Side-chain swaps in a minibinder against a RelE/ParE family toxin

The starting design is a 78-residue minibinder. It lays its third helix across the helices of its target, a type II toxin-antitoxin system RelE/ParE family toxin from Pasteurellaceae, while the loop leading into that helix runs beside a target strand.

Starting design: EEEEEEDEDEKDMRILKEFARILKKAKKGGDPKALAELVRLLRNFIANKKASEEISVDTIRLILAILEEVRVLIKKIQ

Target: MNKISKRSLNFSVRALTELEDILTSVGEYTNSARSVAKLRSLFFEKFDFISEFPKAYKVQSDGSRYAFCQRYRIVYEYNEVENNVFILTVLHSLKKYP

Computed backbone of the complex, before any changes:
């Protein structure tokens, strides 16, 4: 086993679509494959962090939690009983949520 | 019932690994028809995801990696 056991981490289809849109838009805006690869790497570093420390971020009134990666907000839930993380959505941090 | 989502992720991973193999061939051979078909296959794969599905981190990582490489190759041909 690894020295820190990661929790199960799953994504909604909405989160997949949003990540795809974000990375596509960055690629179009920057015209830089390196910028896209860097942002993708930063997202997965943050997902790894959430998997290891799912309670690090304050729980909101609706039960969700917010992590931040660059200008983006990752909205997730941690189910303590099931010991799993579910990524609900990824959006620009200035957008309203819900 | 209880195993449908695990089966779906296994099916997804098999499909995506095949897409990755096709991508590697298109990259080596410079075959624009193979790349165009891969775009179509990948587009259909994403469009067919049910809203209720949960997608594993490994599957997400592979989807996004394939999409990034496809985008780079399309720009290179055009």
């Amino acid at each position: 086993m690894n020295k820190i056991s990661k929790r199960s981490l799953n994504f909604s289809v909405r989160a997949l679509t949003e990540l795809e849109d974000i990375l596509t838009s960055v690629g179009e805006y920057t015209n830089s494959a390196r910028s896209v690869a860097k942002l993708r790497s930063l997202f997965f570093e943050k997902f790894d962090f959430i998997s290891e420390f799912p309670k690090a971020y304050k729980v909101q009134s609706d039960g969700s939690r917010y992590a931040f990666c660059q200008r983006y907000r990752i909205v997730y839930e941690y189910n303590e009983v099931e010991n799993n993380v579910f990524i609900l959505t990824v959006l620009h941090s200035l957008k309203k949520y819900p | 019932e209880e195993e449908e989502e695990e089966d779906e992720d296994e099916k997804d991973m098999r499909i995506l690994k095949e897409f990755a193999r096709i991508l590697k061939k298109a990259k080596k051979g410079g075959d624009p028809k193979a790349l165009a078909e891969l775009v179509r296959l990948l587009r259909n794969f994403i469009a067919n995801k049910k809203a209720s599905e949960e997608i594993s981190v490994d599957t997400i990582r592979l989807i996004l990696a394939i999409l990034e490489e496809v985008r780079v190759l399309i720009k290179k041909i055009q």

Binder I55 and V57 form backbone hydrogen bonds with target F11 and L9. Binder I60 and L64 cover a hydrophobic patch that includes target L16 and F44, and farther along the helix, binder E68, R71 and K75 make polar contacts. Every structure and outcome here is computed, and nothing has been measured. Each round makes swaps in the best design so far and is compared with it.

Round 1 tries R61→F/L64→E. Both binder residues rest on target F44, and L64 also meets L19, E20 and L23. In this variant, the predicted interaction is greatly weakened. No reliable pose emerges. Placing a carboxylate among hydrophobic groups, near the target's acidic E20, is probably costly, though the phenylalanine may share the blame.

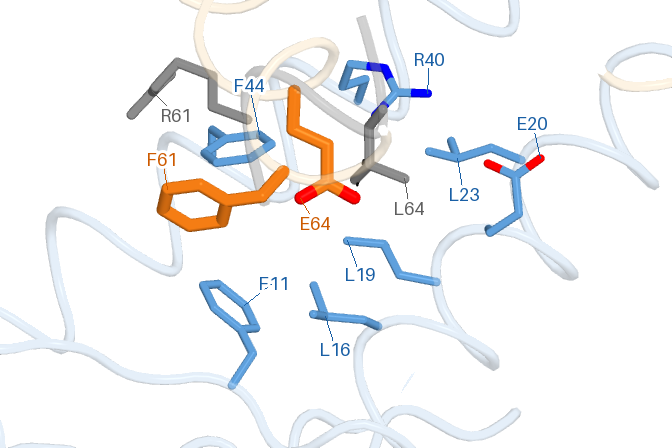
L64→E and R61→F near target L19, E20, L23 and F44, with old side chains gray, new ones orange and target residues blue. Here and below, any dashes link polar atoms that lie close in one sampled model; the description keeps to bonds found in a majority of the models.

Round 2 tries E53→Y/I55→L in the loop. E53 grazes target F11, S12 and V13, while I55 bonds to the F11 backbone and sits against V13 and L16. Once these swaps are introduced, the design becomes a weaker binder in the prediction. Both new residues keep the old contacts, but binder K49 leaves target V13 and binder E68 leaves target A37. A subtle change in seating may be responsible.

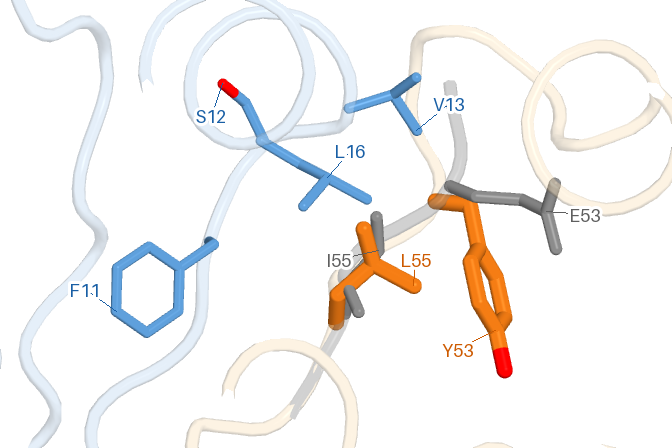
I55→L and E53→Y beside target F11, S12, V13 and L16.

Round 3 tries L67→F/E68→I. L67 leans on target E20; E68 touches V36 and A37, hydrogen-bonds to the A37 backbone and forms a salt bridge with R40. The pair is expected to leave the complex about as stable as before. F67 still meets target E20, and I68 lies against V36 and R40. Nonpolar contact may compensate for the lost polar bonds.

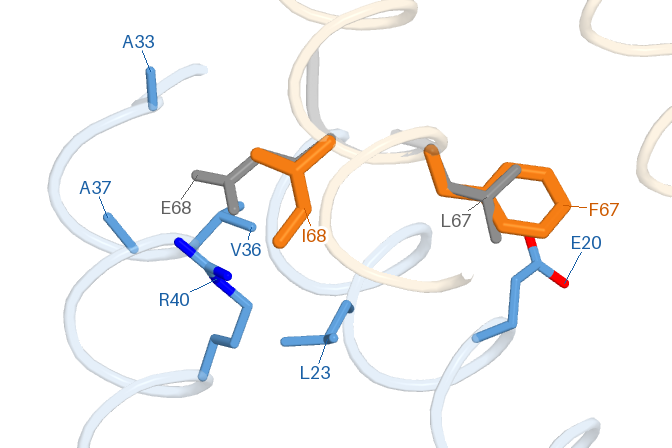
E68→I and L67→F near target E20, V36, A37 and R40.

Round 4 tries I46→H/E68→L. I46, in the second helix, has no consistent target contact, whereas E68 engages target V36, A37 and R40. Carrying these swaps, the binder is predicted to attach less firmly. The pose shifts: H46 bonds to the target's F11 backbone and touches V13 and L16, while L68 moves to E20 and L23. Binder I55 switches its backbone bond from target F11 to L9, suggesting that the new contacts come at the price of a better strand alignment.

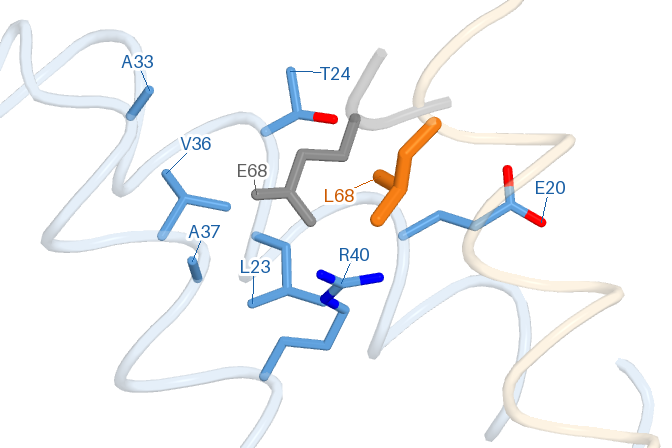
E68→L with target E20, L23, V36, A37 and R40.

Round 5 tries K50→I/A51→I, at loop positions that only brush target V13. In this variant, the modelled interaction is much weaker. The binder has no dependable placement, which such faint original contacts do not explain. Perhaps adjacent β-branched residues distort the loop.

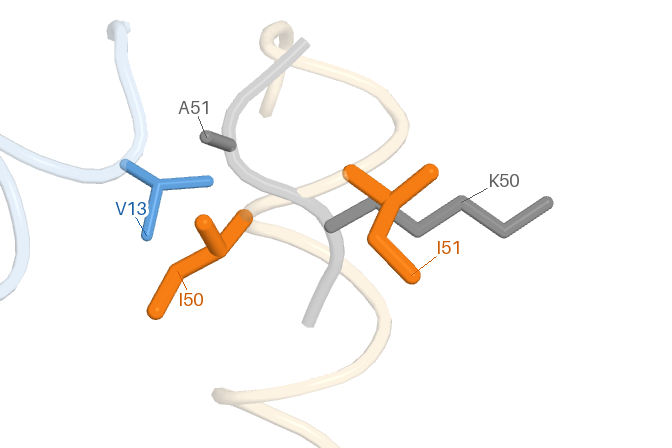
K50→I and A51→I near target V13.

Round 6 tries I55→W/I60→Y. I55 pairs with target F11 and touches V13 and L16, and I60 nestles among F11, L16 and F44. With these swaps introduced, the design is predicted to become a far weaker binder. Its position on the target is unresolved, plausibly because the aromatic rings need more room than these sites offer.

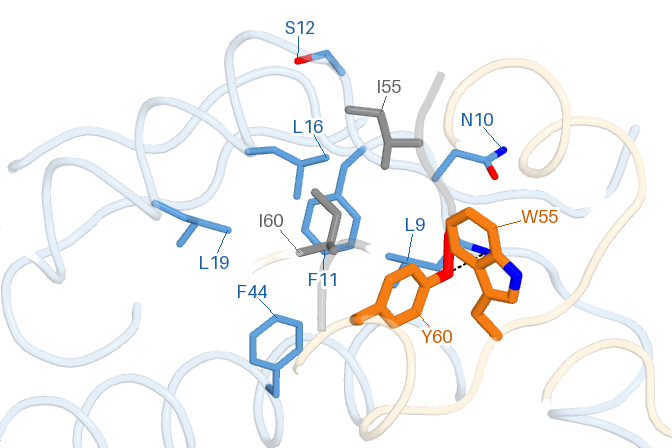
I60→Y and I55→W near target F11, L16 and F44.

Round 7 tries K50→E/E53→Q. Both lie at the fringe, K50 skimming target V13 and E53 skimming F11, S12 and V13. These swaps are expected to leave the complex essentially unchanged. The contacts stay faint, so charge here probably matters little.

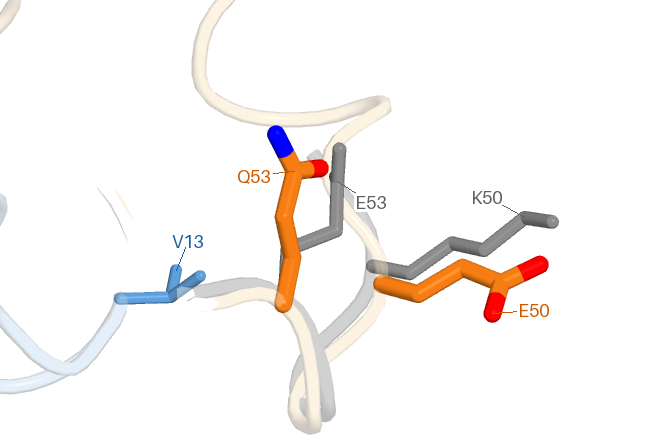
E53→Q and K50→E near target V13.

Round 8 tries E54→N/E68→D. E54 rests on target F86, and E68 reaches V36, A37 and R40. Carrying both, the binder should attach with about equal firmness, according to the prediction. N54 adds target N10, and binder I55 now also leans on target F11. The shorter D68 gives up V36 and A37 but keeps the R40 salt bridge, so gains and losses may balance.

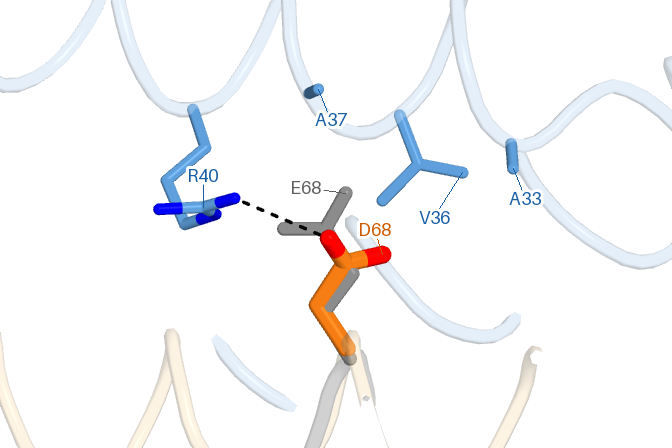
E68→D beside target V36, A37 and R40.

Round 9 tries A51→P/V57→P. A51 grazes target V13; V57, at the start of the third helix, bonds to the L9 backbone and touches L9, F11 and F44. In this variant, the computed interaction is preserved. P51 still grazes V13. P57, lacking an amide hydrogen, loses the backbone bond, and also leaves F44 while keeping L9 and F11. Proline often suits a helix's first turn, which may offset the loss.

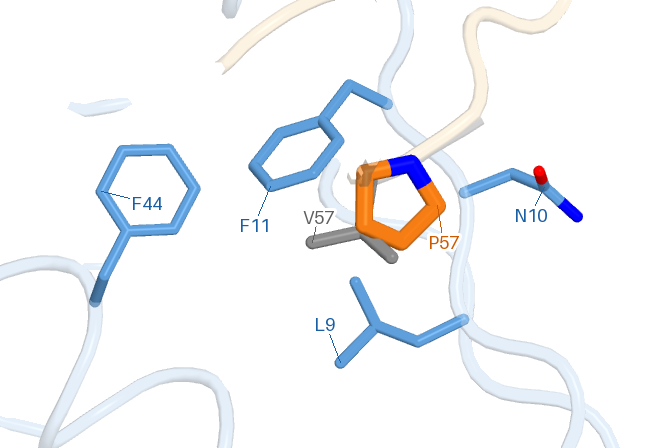
V57→P beside target L9, F11 and F44.

Round 10 tries S56→P/I60→K. S56 lightly touches target L9, N10 and F11, and I60 sits against F11, L16 and F44. Once the pair is introduced, the design is a much weaker binder in the model. No convincing pose is found. Burying a lysine is a likely cause, although proline could also disturb the strand pairing.

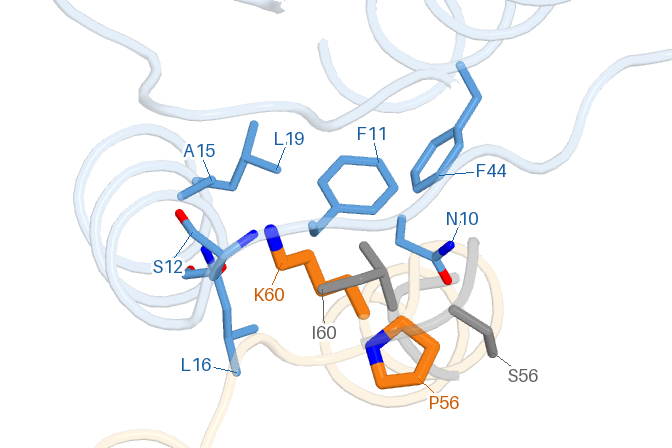
I60→K and S56→P laid onto the earlier design's pose, near target N10, F11, L16 and F44.

Round 11 tries I55→R/L64→I. I55 lies along target F11, V13 and L16, and L64 contacts L19, E20, L23 and F44. The swaps are expected to weaken the complex severely. The prediction settles on no trustworthy arrangement. Arginine brings bulk and charge to a nonpolar site, and isoleucine branches closer to the helix backbone than leucine; either could spoil the fit.

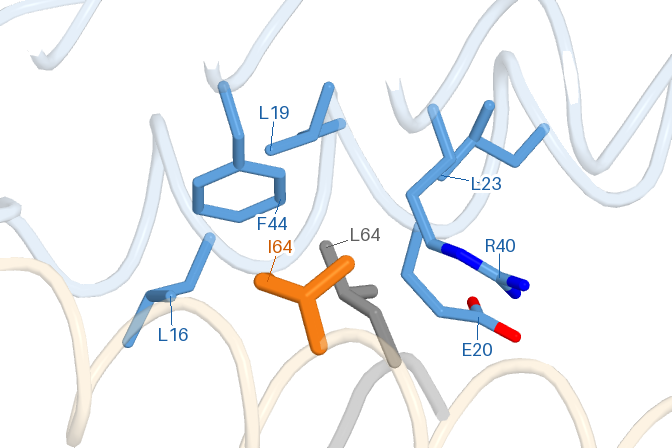
L64→I among target L19, E20, L23 and F44.

Round 12 tries E54→K/K75→E. E54 touches target F86, and K75 hydrogen-bonds to N31. Carrying these charge reversals, the binder is predicted to hold about as firmly. K54 meets target N10 and F86, E75 hardly reaches N31, and binder R71 no longer packs against target T24. These outer contacts appear to contribute little.

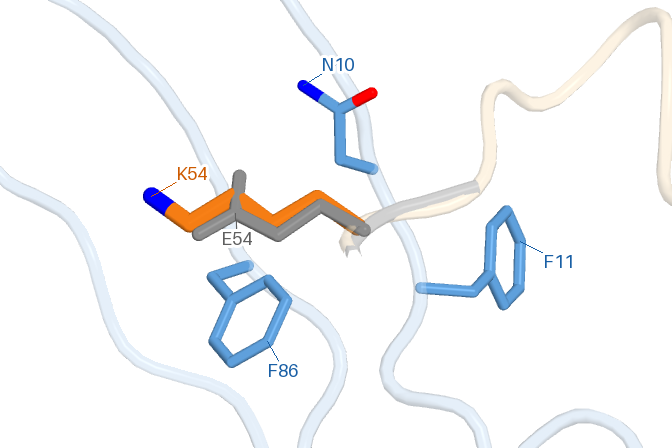
E54→K near target N10, F11 and F86.

Round 13 tries E53→Q/I60→V. E53 skims target F11, S12 and V13, while I60 contacts F11, L16 and F44. In this variant, the predicted interaction is strengthened. Q53 remains peripheral, and V60 keeps F11 and L16 but lets go of F44. Since E53→Q was part of a neutral pair in round 7, valine is the likelier contributor, perhaps by letting the helix settle more comfortably, though it is never tested alone. Both swaps are carried forward.

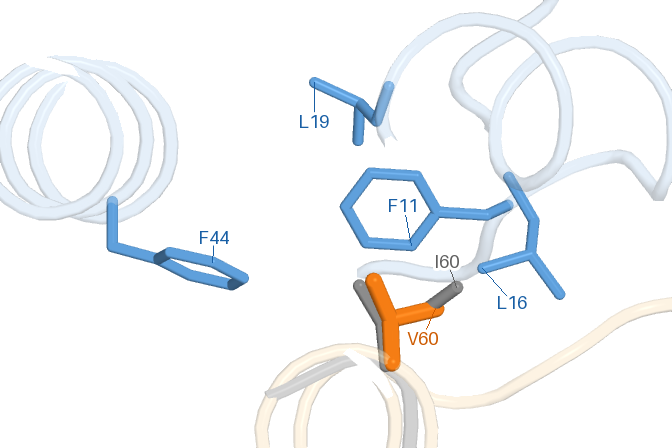
I60→V beside target F11, L16 and F44.

Round 14 tries V60→N/I63→A. Both residues cover target L16, and V60 also meets F11. With these in place, the design becomes a far weaker predicted binder. It has no credible pose. A polar amide and a shortened side chain probably leave the hydrophobic patch poorly covered.

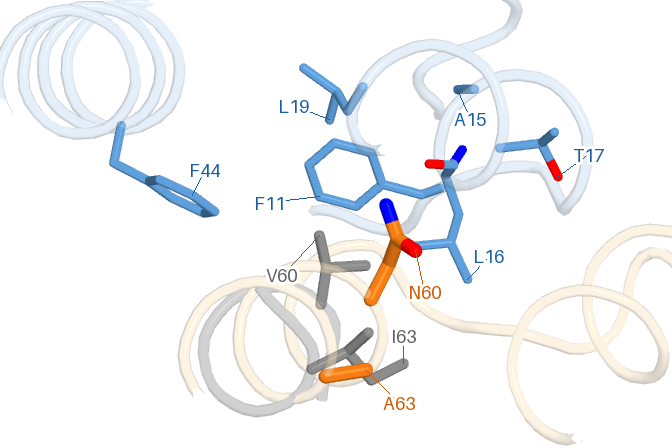
V60→N and I63→A laid onto the earlier design's pose, near target F11 and L16.

Round 15 tries K49→E/E68→D. K49 now lies against target V13 and L16, and E68 touches V36 and A37 and pairs with R40. The combination is expected to weaken the complex greatly. E49 loses steady contact, while D68 retains only R40, salt bridge included. Binder V60 and L64 gain target F44 and L16 respectively, but binder R71 loses a salt bridge with target E20. Because E68→D was tolerated in round 8, suspicion falls on losing the lysine.

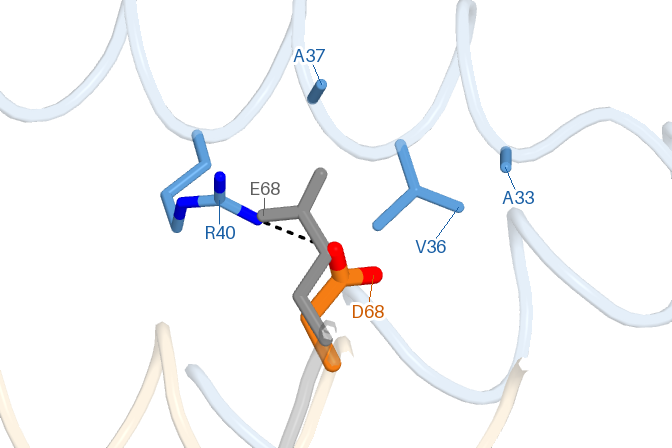
E68→D with target V36, A37 and R40.

Round 16 tries E54→V/E68→D. E54 rests on target F86, with E68 again at V36, A37 and R40. Carrying this pair, the binder is modelled to attach with similar firmness. V54 touches target N10 and F86, and D68 keeps the R40 salt bridge. Aspartate is thus tolerated in this background too, which further implicates K49→E in the previous round.

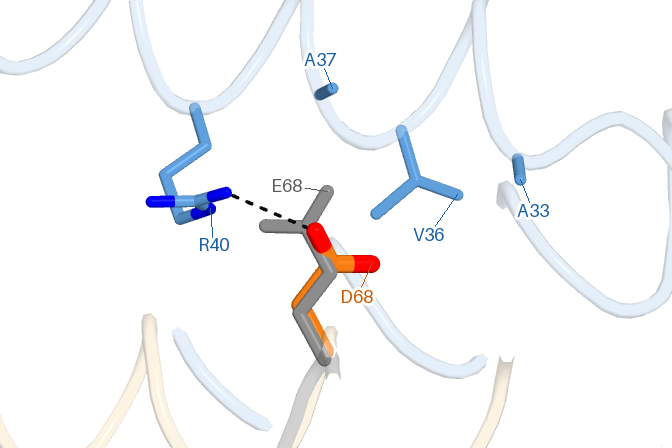
E68→D near target A33, V36, A37 and R40.

Round 17 tries E54→M/V57→L. E54 contacts target F86; V57 bonds to the L9 backbone and touches L9, F11 and F44. In this variant, the computed interaction is maintained. M54 adds target N10, L57 keeps the old contacts and reaches F47, and binder V60 regains target F44. Extra contact alone evidently need not improve a design.

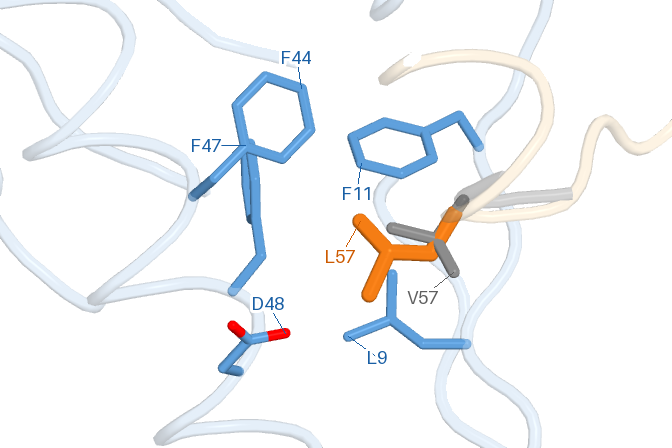
V57→L among target L9, F11, F44 and F47.

Round 18 tries I55→V/L62→F. I55 pairs with target F11 and touches V13 and L16, whereas L62 has no regular contact with the target. Once these are introduced, the design becomes a tighter binder in the prediction. V55 keeps the backbone bond and L16 but releases V13, F62 makes no steady contact, and binder R43 gains a salt bridge with target D21. Compact, strand-favoring valine may seat the loop better, or phenylalanine may act through the binder's own fold. Both swaps are carried forward.

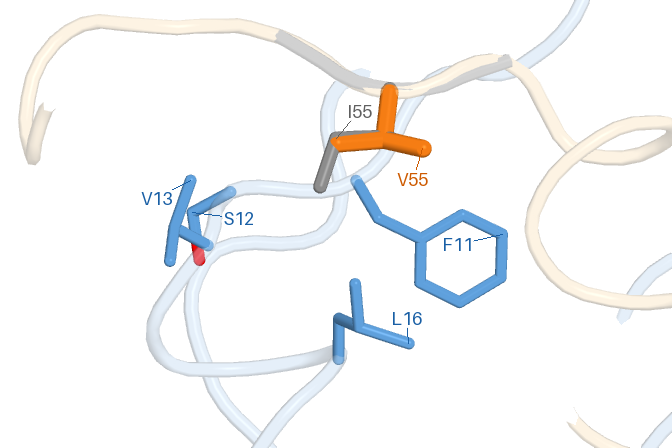
I55→V beside target F11, V13 and L16.

Round 19 tries K49→Q/E68→M. K49 touches target V13 and L16, and E68 lies against V36, A37 and R40, forming a salt bridge with the last. These swaps are expected to weaken the complex sharply. Q49 keeps only V13, and M68 keeps the packing without the salt bridge. Binder E54 picks up target N10, but binder R43 loses its bridge to target D21. As round 3 tolerated a nonpolar residue at 68, the missing lysine is again the likelier cause, though not an isolated one.

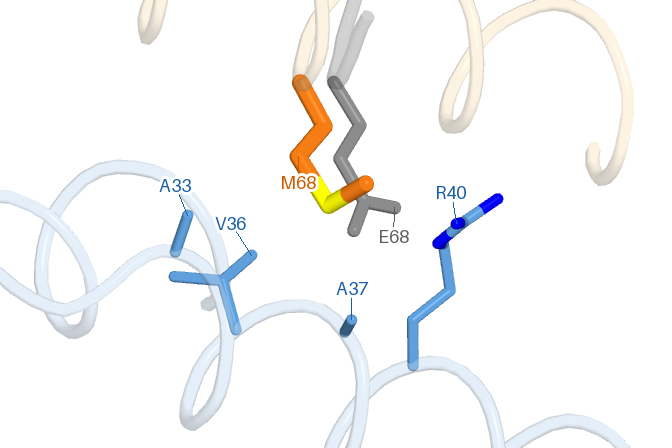
E68→M beside target V36, A37 and R40.

The best design overall comes from round 18. It carries E53→Q/I55→V/I60→V/L62→F, has a confidently modelled interface and is predicted to bind better than the starting design.

Final design: EEEEEEDEDEKDMRILKEFARILKKAKKGGDPKALAELVRLLRNFIANKKASQEVSVDTVRFILAILEEVRVLIKKIQ

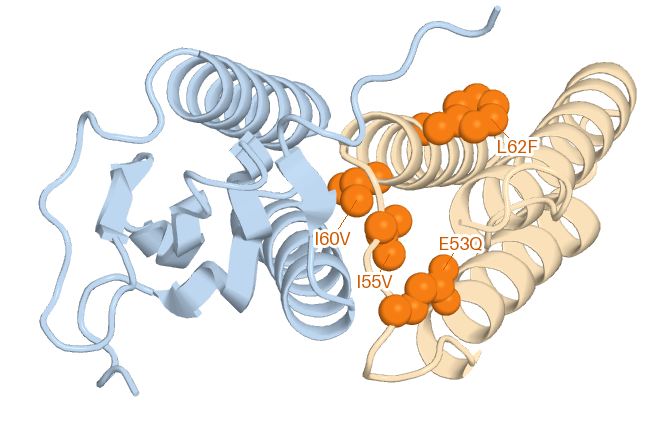
The final complex, with the target pale blue, the binder pale orange and side chains that differ from the start as orange spheres.

The predictions favor compact hydrophobic side chains over the target's F11, L16 and F44 patch, with backbone pairing to its strand alongside. That means valine at binder 55 and 60, supported by I63 and L64. Pairs that put aromatic or charged residues at 55 or 60, or asparagine at 60, fare badly, as do both pairs that replace L64. Binder 57 is more forgiving, accepting valine, leucine or proline.

Around this core, the predictions favor keeping binder K49 against target V13 and L16. In the final model, basic residues also face the target's acids: binder R43 with E20 and D21, R61 with D48, and R71 with E20. An acid at binder 68 suits target R40 but appears optional, and binder 54 and 75 tolerate even charge reversal. Avoid isoleucines together at binder 50 and 51, and be wary of new contacts that shift the strand pairing. Since every round changes a pair of residues, these preferences at single positions remain inferences.